# Shaping a nanobody against a VapC family toxin

A phenylalanine at the end of a helix marks this site on a bacterial VapC family toxin, part of a type II toxin-antitoxin system. Around it lies a hydrophobic surface bordered by glutamates and an arginine-bearing loop. All structures and binding effects described here are computed, not measured, and may be mistaken.

Target: MKYLLDTHTYLWILFEPENLSKKVLRIVENSENELYMSVASSWEMIIKFKIGKLNLRHSPAKIISESLVAIDCKILEITMAHTFGLLNLPDLHKDPFDRILVCQSNHEKLPIITKDSLITQYKVNAIW

Starting nanobody: EVQLVESGGGVVQPGRSLRLSCAASGFDIRLSSIHWVRQAPGKGLEWIGNIMFLGLTFYNPSLKSLVTISRDDSTNTLYLQMNSLRAEDTAIYYCARDKKNGWLSPSGDDYFDSWGKGTLVTVSS

Numbering runs sequentially along each chain, not by an antibody scheme, and every edit is to the nanobody.

At the start, CDR2 lays Met52 against target Leu14 and that phenylalanine, Phe15, while binder Phe53 meets target Ile13, Pro17, Leu25 and Glu29. Binder Leu54, Leu56 and Phe58 follow the target helix from Lys62 to Ile71. In CDR3, Trp103 reaches target Phe15 and its neighbours, and in CDR1, Arg30 forms a salt bridge with target Glu29. This design is the first baseline, and a variant's edits carry forward only if it replaces the baseline.

## Phe53 to Ile, Phe58 to Tyr, Asn101 to Gly, Trp103 to Leu

Predicted binding is far weaker, and no reliable complex emerges. In the baseline, Trp103 rests on target His8, Leu11, Trp12, Phe15, Glu16 and Leu54. Shrinking both it and binder Phe53 plausibly removes too much packing surface, though the four edits cannot be separated.

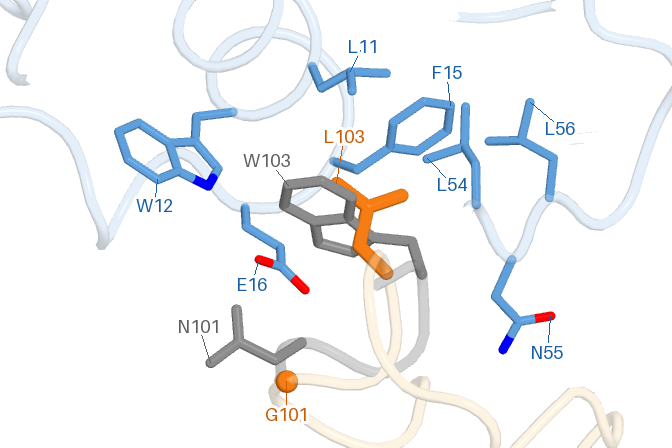
Trp103 to Leu and Asn101 to Gly, with old side chains gray, new ones orange, and target residues including Phe15 and Glu16 blue. Only one of the repeated predictions is pictured each time, with dashes for its possible hydrogen bonds; some don't hold up in repeat predictions, and the text doesn't count them.

## Met52 to Glu, Phe58 to Tyr, Trp103 to Leu

These edits are expected to hurt badly, leaving the nanobody without a credible placement. Besides losing the indole, the variant puts a carboxylate where methionine covers target Leu14 and Phe15, and burying a charge there is probably costly.

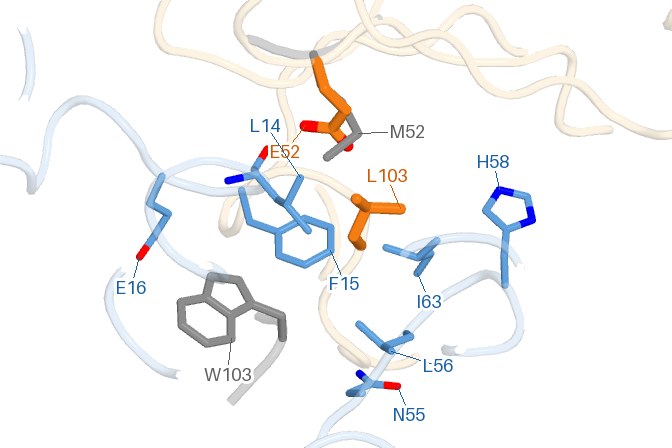
Trp103 to Leu and Met52 to Glu, overlaid on the earlier pose, near target Leu14 and Phe15.

## Leu31 to Trp, Leu54 to Ile, Tyr111 to Glu

Predicted binding is much weaker. In the baseline, Leu31 of CDR1 touches target Pro17, binder Leu54 touches target Ile71, and Tyr111 of CDR3 has no steady partner. With no dependable structure for the variant, the contacts cannot say whether bulk, branching or charge is responsible.

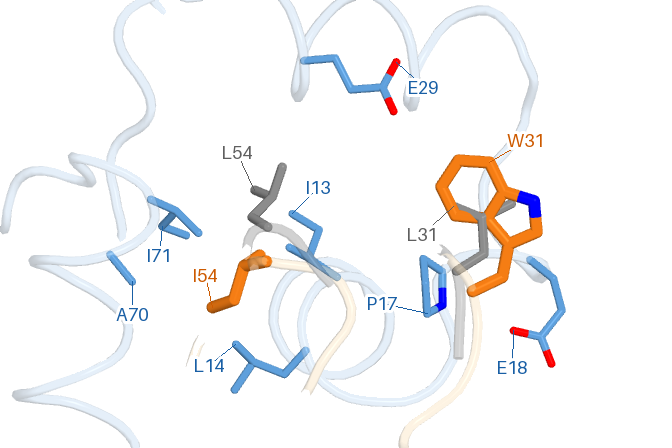
Leu54 to Ile and Leu31 to Trp, with target Pro17 and Ile71.

## Phe53 to His

This single CDR2 edit is expected to hurt severely, and the binding pose becomes uncertain. Histidine keeps a flat ring but is smaller and more polar, so in this setting it may cover target Ile13, Pro17 and Leu25 poorly.

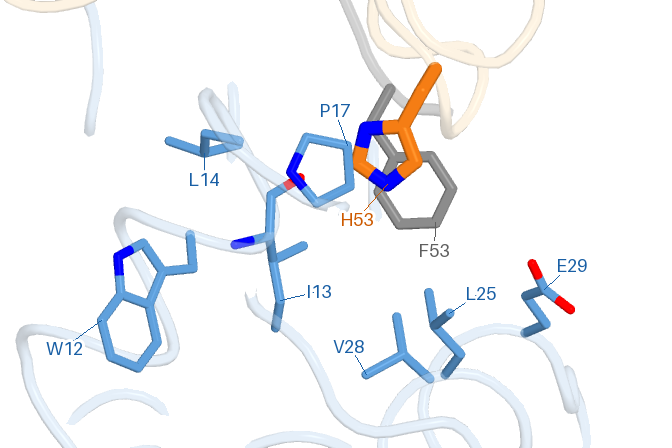
Phe53 to His among target Ile13, Pro17, Leu25 and Glu29.

## Phe53 to Lys, Gly102 to Tyr, Trp103 to Ile, Pro106 to Gln

The variant has far weaker predicted binding and no well-defined pose. Binder Gly102 and Pro106 only graze the target around Asn55, so the likelier costs are a charge on Phe53's largely nonpolar patch and the loss of Trp103's broad ring.

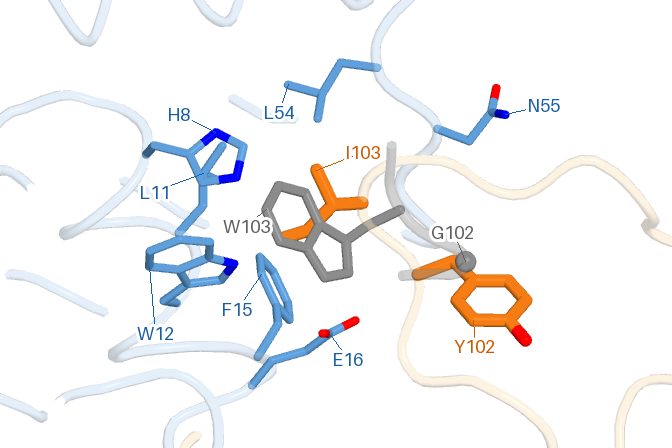
Trp103 to Ile and Gly102 to Tyr near target Leu11, Phe15 and Asn55.

## Leu54 to Trp, Lys100 to Asn, Ser105 to Asn

Together these are expected to hurt greatly, and no convincing complex forms. Tryptophan may be too bulky for the leucine's place against target Ile71. In CDR3, Lys100 only brushes target Glu16 and Ser105 has a backbone hydrogen bond to target Asn55, so the effects of replacing them are harder to read.

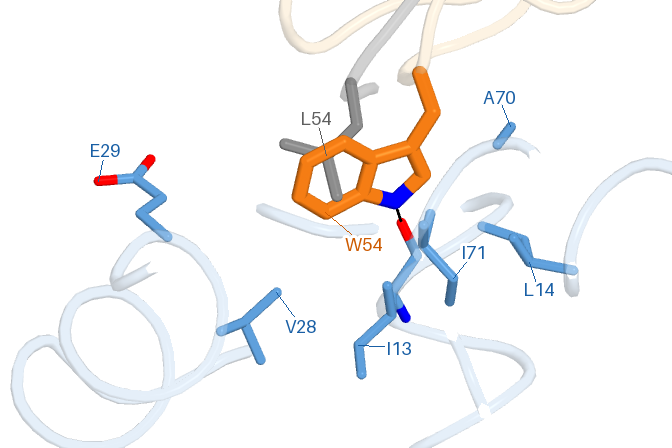
Leu54 to Trp beside target Val28, Glu29 and Ile71.

## Asn101 to Gly

Predicted binding is stronger, and this variant becomes the baseline. The asparagine scarcely reaches target Glu16, whereas glycine hydrogen-bonds to it through the backbone. Target Arg57 also gains packing from binder His35, a salt bridge from Asp98 and a backbone hydrogen bond from Tyr111. Glycine's conformational freedom probably lets CDR3 settle closer.

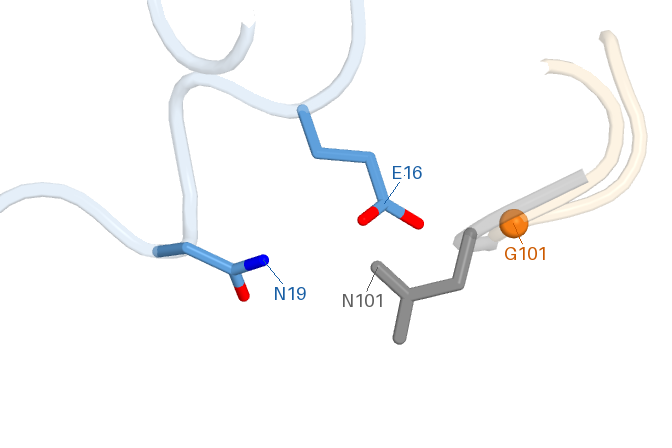
Asn101 to Gly beside target Glu16 and Asn19.

## His35 to Gln

The edit is expected to hurt. This CDR1 histidine lies against target Arg57, but glutamine hardly touches the arginine, which also loses its hydrogen bond to binder Tyr111. A ring may support the flat guanidinium group better than a flexible amide does.

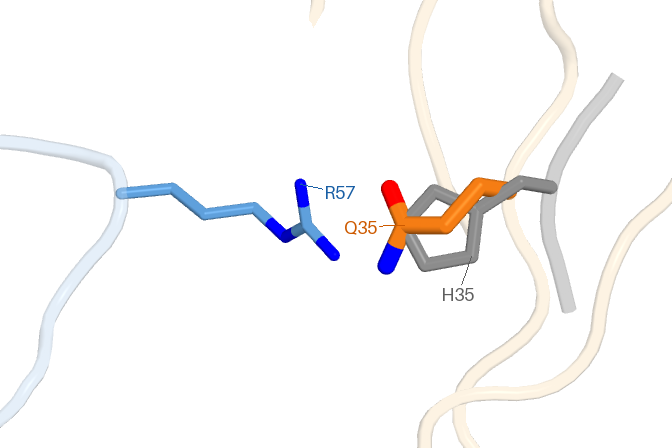
His35 to Gln next to target Arg57.

## Phe53 to His on the Gly101 baseline

Predicted binding is again far weaker, with no trustworthy pose. The phenylalanine now also reaches target Val28, and the added CDR3 contacts apparently cannot make up for losing its packing.

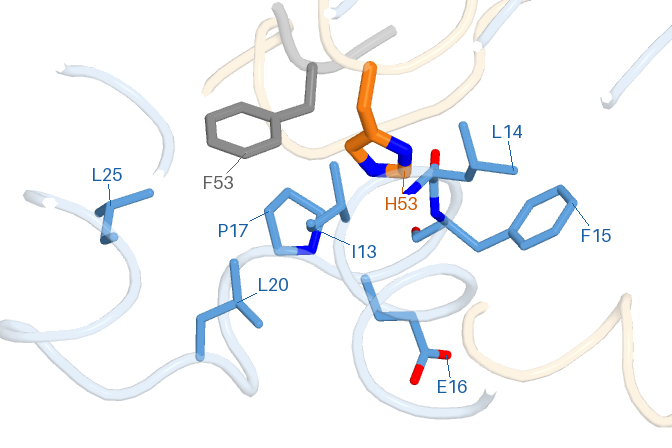
Phe53 to His with target Ile13, Pro17 and Leu25.

## Ser33 to Asn, Met52 to Leu, Phe53 to His

This combination gives weaker predicted binding, although it keeps a defined pose. Binder His53 hydrogen-bonds to target Glu29 and the Ile13 backbone but gives up Leu25 and Val28. Binder Leu52 holds target Phe15 alone, and Asn33 in CDR1 finds no steady partner. Binder Leu31 and Leu56 take over target Leu25 and Leu14, but lost packing elsewhere, including on target Arg57 and His58, may outweigh that.

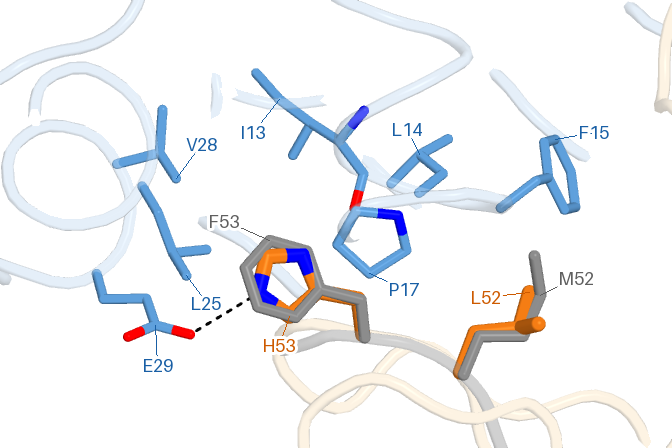
Phe53 to His and Met52 to Leu near target Ile13, Phe15 and Glu29.

## Phe58 to Leu

Leucine here is expected to hurt. The CDR2 phenylalanine spans target His58, Lys62, Ile63 and Glu66, while leucine keeps only His58 and Glu66, suggesting that the ring's reach matters. Binder Lys64 also comes near the like charge of target Lys62, and target Arg57 trades its bond to binder Tyr111 for contact with Phe112.

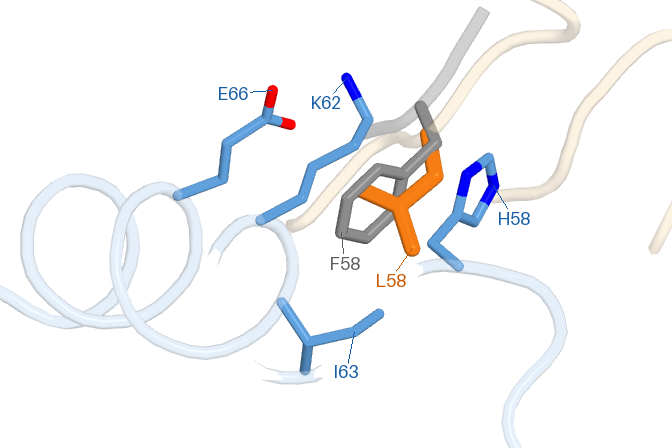
Phe58 to Leu against target His58, Lys62, Ile63 and Glu66.

## Asp98 to Glu, Leu104 to Asn, Phe112 to Leu

These CDR3 edits are expected to help, and all three join the baseline. The longer Glu98 keeps the salt bridge to target Arg57. Where Leu104 only skims the target loop, Asn104 hydrogen-bonds to target Asn55, and Leu112 makes no lasting contact. Binder Gly102 shifts its backbone bond from target Asn55 to Arg57, and binder Trp103 adds target Leu56. A better polar fit to this loop plausibly outweighs the loss of binder His35's packing, though no single edit can take the credit.

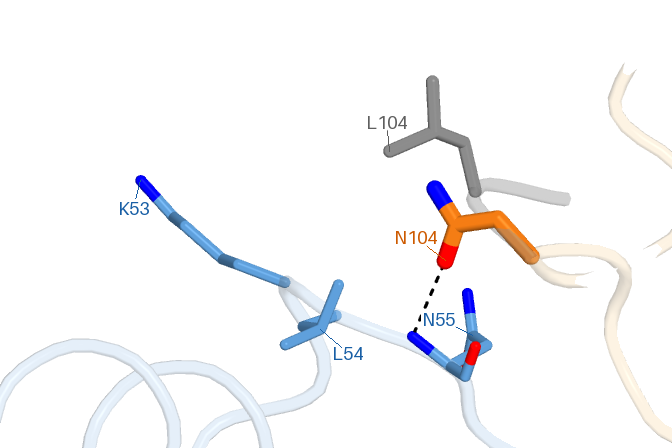
Leu104 to Asn beside target Lys53, Leu54 and Asn55.

## Ile34 to Met, Glu98 to Asp, Asn104 to Phe

Predicted binding becomes far weaker. Binder Phe104 leans on target Leu54 but forfeits the hydrogen bonds to Asn55, and binder Met34 stays out of contact. Target Arg57 loses its salt bridge and its bond to binder Gly102, gaining one to His35. Since Asp98 forms that bridge in an earlier baseline, a shifted CDR3 seems likelier than aspartate simply being too short.

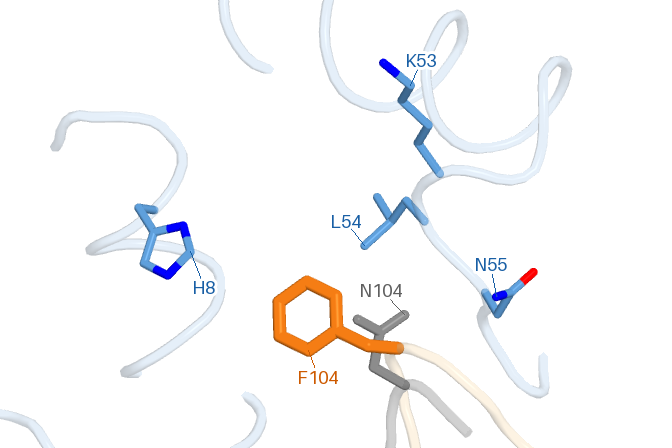
Asn104 to Phe near target Leu54 and Asn55.

## Glu98 to Trp, Gly102 to Tyr, Trp103 to Ile

The result is weaker predicted binding. Binder Trp98 replaces the salt bridge with packing against target Phe15 and Arg57, while binder Ile103 keeps target Leu11 and Phe15 but loses Glu16, Leu54 and Leu56. New hydrogen bonds, several to target Asn55, apparently do not repay the lost charge pair and indole.

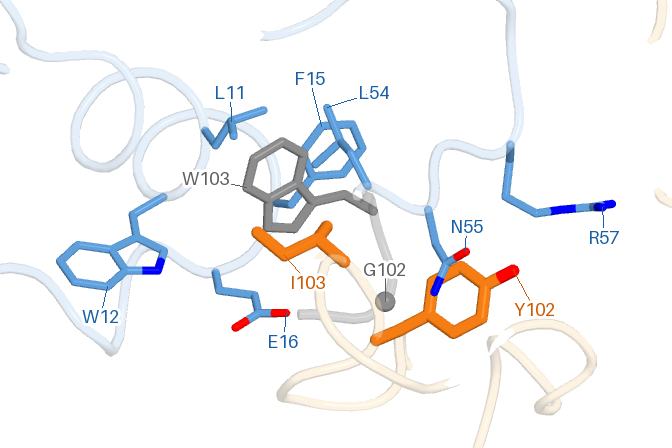
Trp103 to Ile and Gly102 to Tyr, with the old binder overlaid on the new pose, near target Phe15 and Asn55.

## Met52 to Asn, Phe53 to Ile, Glu98 to Asp, Ser105 to Thr

This set is expected to hurt sharply, and the complex cannot be modelled reliably. A polar amide against target Leu14 and Phe15, with no ring at the next position, could undo CDR2's hydrophobic footing. The CDR3 edits may contribute too.

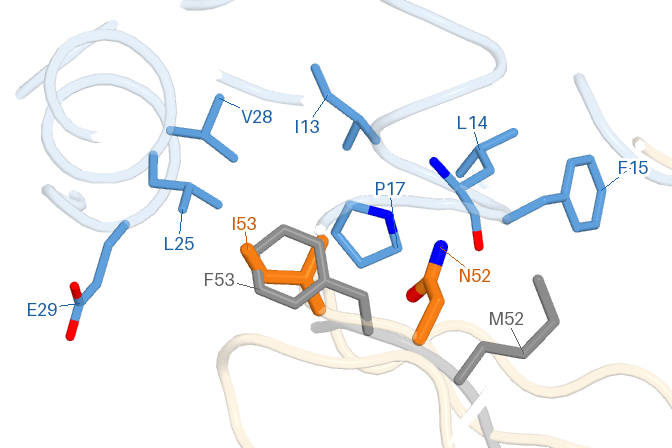
Phe53 to Ile and Met52 to Asn near target Leu14, Phe15 and Pro17.

## Phe53 to His on the Glu98, Asn104 and Leu112 baseline

Predicted binding is much weaker. Histidine hydrogen-bonds to the backbone of target Ile13 and Leu14 but lets go of Leu25, Val28 and Glu29, and binder Arg30 loses its salt bridge to that glutamate. The new bonds seem a poor exchange for this edge of the site.

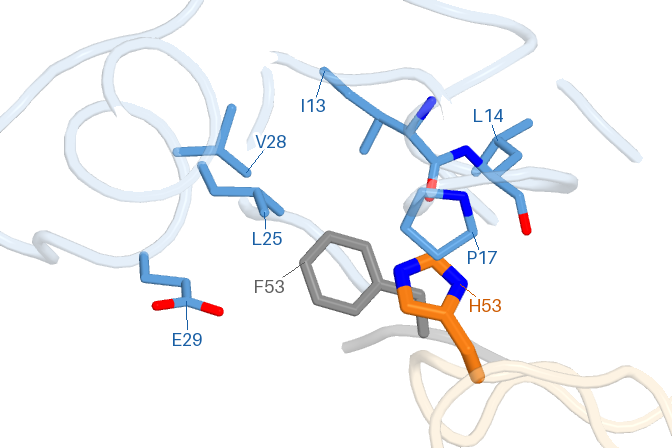
Phe53 to His among target Ile13, Leu14, Pro17 and Glu29.

## Ser33 to Asn, Met52 to Leu, Phe53 to His, Gly55 to Asp

Predicted binding is stronger, and all four edits enter the baseline. Binder His53 hydrogen-bonds to target Glu29 and the Ile13 backbone while packing against both and Pro17. Binder Leu52 covers target Phe15, whose backbone now bonds to binder Asn33, and binder Leu31 and Leu56 pick up target Leu25 and Leu14.

Three of these edits give weaker predicted binding on the earlier baseline, where Asn33 has no partner. The difference could come from the remodelled CDR3 or from Asp55, which has no steady target contact but might shape CDR2.

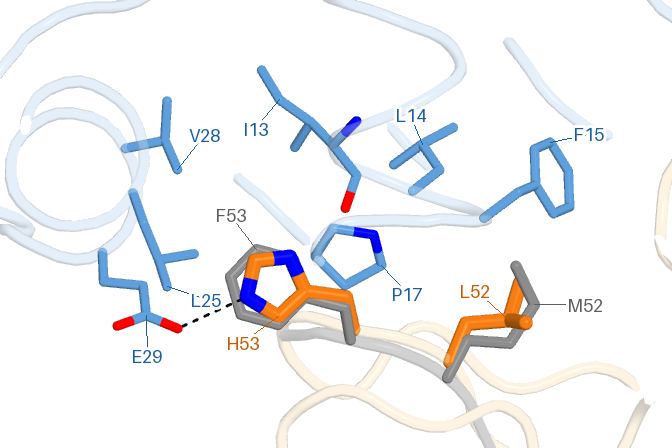
Phe53 to His and Met52 to Leu with target Ile13, Phe15, Pro17 and Glu29.

## Asn33 to Glu, Lys100 to Asn, Asn104 to Asp

These edits are expected to hurt a great deal. Both replaced asparagines lose their bonds to the target backbone, at Phe15 and Asn55, probably because carboxylates cannot donate hydrogen bonds. Binder Lys100, by now salt-bridged to target Glu16 and bonded to Asn19, gives way to an asparagine that reaches only target Glu18. Added negative charge may also suit this acidic rim poorly.

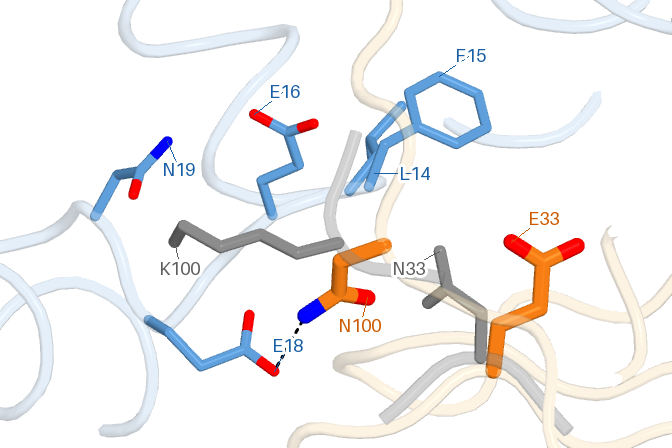
Lys100 to Asn and Asn33 to Glu near target Phe15, Glu16, Glu18 and Asn19.

## The resulting design

The best design carries Ser33 to Asn, Met52 to Leu, Phe53 to His, Gly55 to Asp, Asp98 to Glu, Asn101 to Gly, Leu104 to Asn and Phe112 to Leu. Its predicted binding is far stronger than the starting nanobody's, and its interface is modelled with confidence.

Final nanobody: EVQLVESGGGVVQPGRSLRLSCAASGFDIRLSNIHWVRQAPGKGLEWIGNILHLDLTFYNPSLKSLVTISRDDSTNTLYLQMNSLRAEDTAIYYCAREKKGGWNSPSGDDYLDSWGKGTLVTVSS

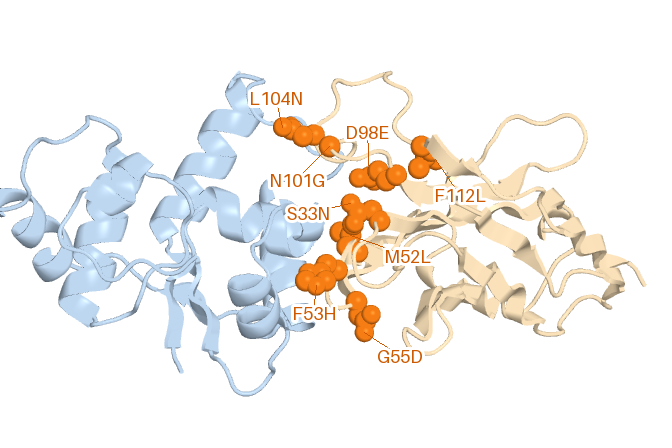
The final complex, with the target pale blue, the binder pale orange and side chains that differ from the start as orange spheres.

## What this target wants

The predictions favor a hydrophobic core: binder Trp103 and Leu52 around target Phe15, binder Leu31 on target Pro17, and binder Leu54, Leu56 and an aromatic Phe58 along the target's Lys62 to Ile71 helix. At the rim they favor complementary charges, pairing binder Arg30, Glu98 and Lys100 with target Glu29, Arg57 and Glu16. Glycine suits binder position 101, and asparagines at 33 and 104 can engage the target backbone.

Binder position 53 depends on context. Phenylalanine is favored over histidine as a lone swap, and histidine succeeds only within a combination where its hydrogen bonds are satisfied and neighbours cover the vacated hydrophobic surface.

The predictions discourage shrinking binder Phe58 and, on evidence from combined edits only, shrinking Trp103, putting polar residues at 52, adding bulk at 54, or replacing the asparagines at 33 and 104 with acids.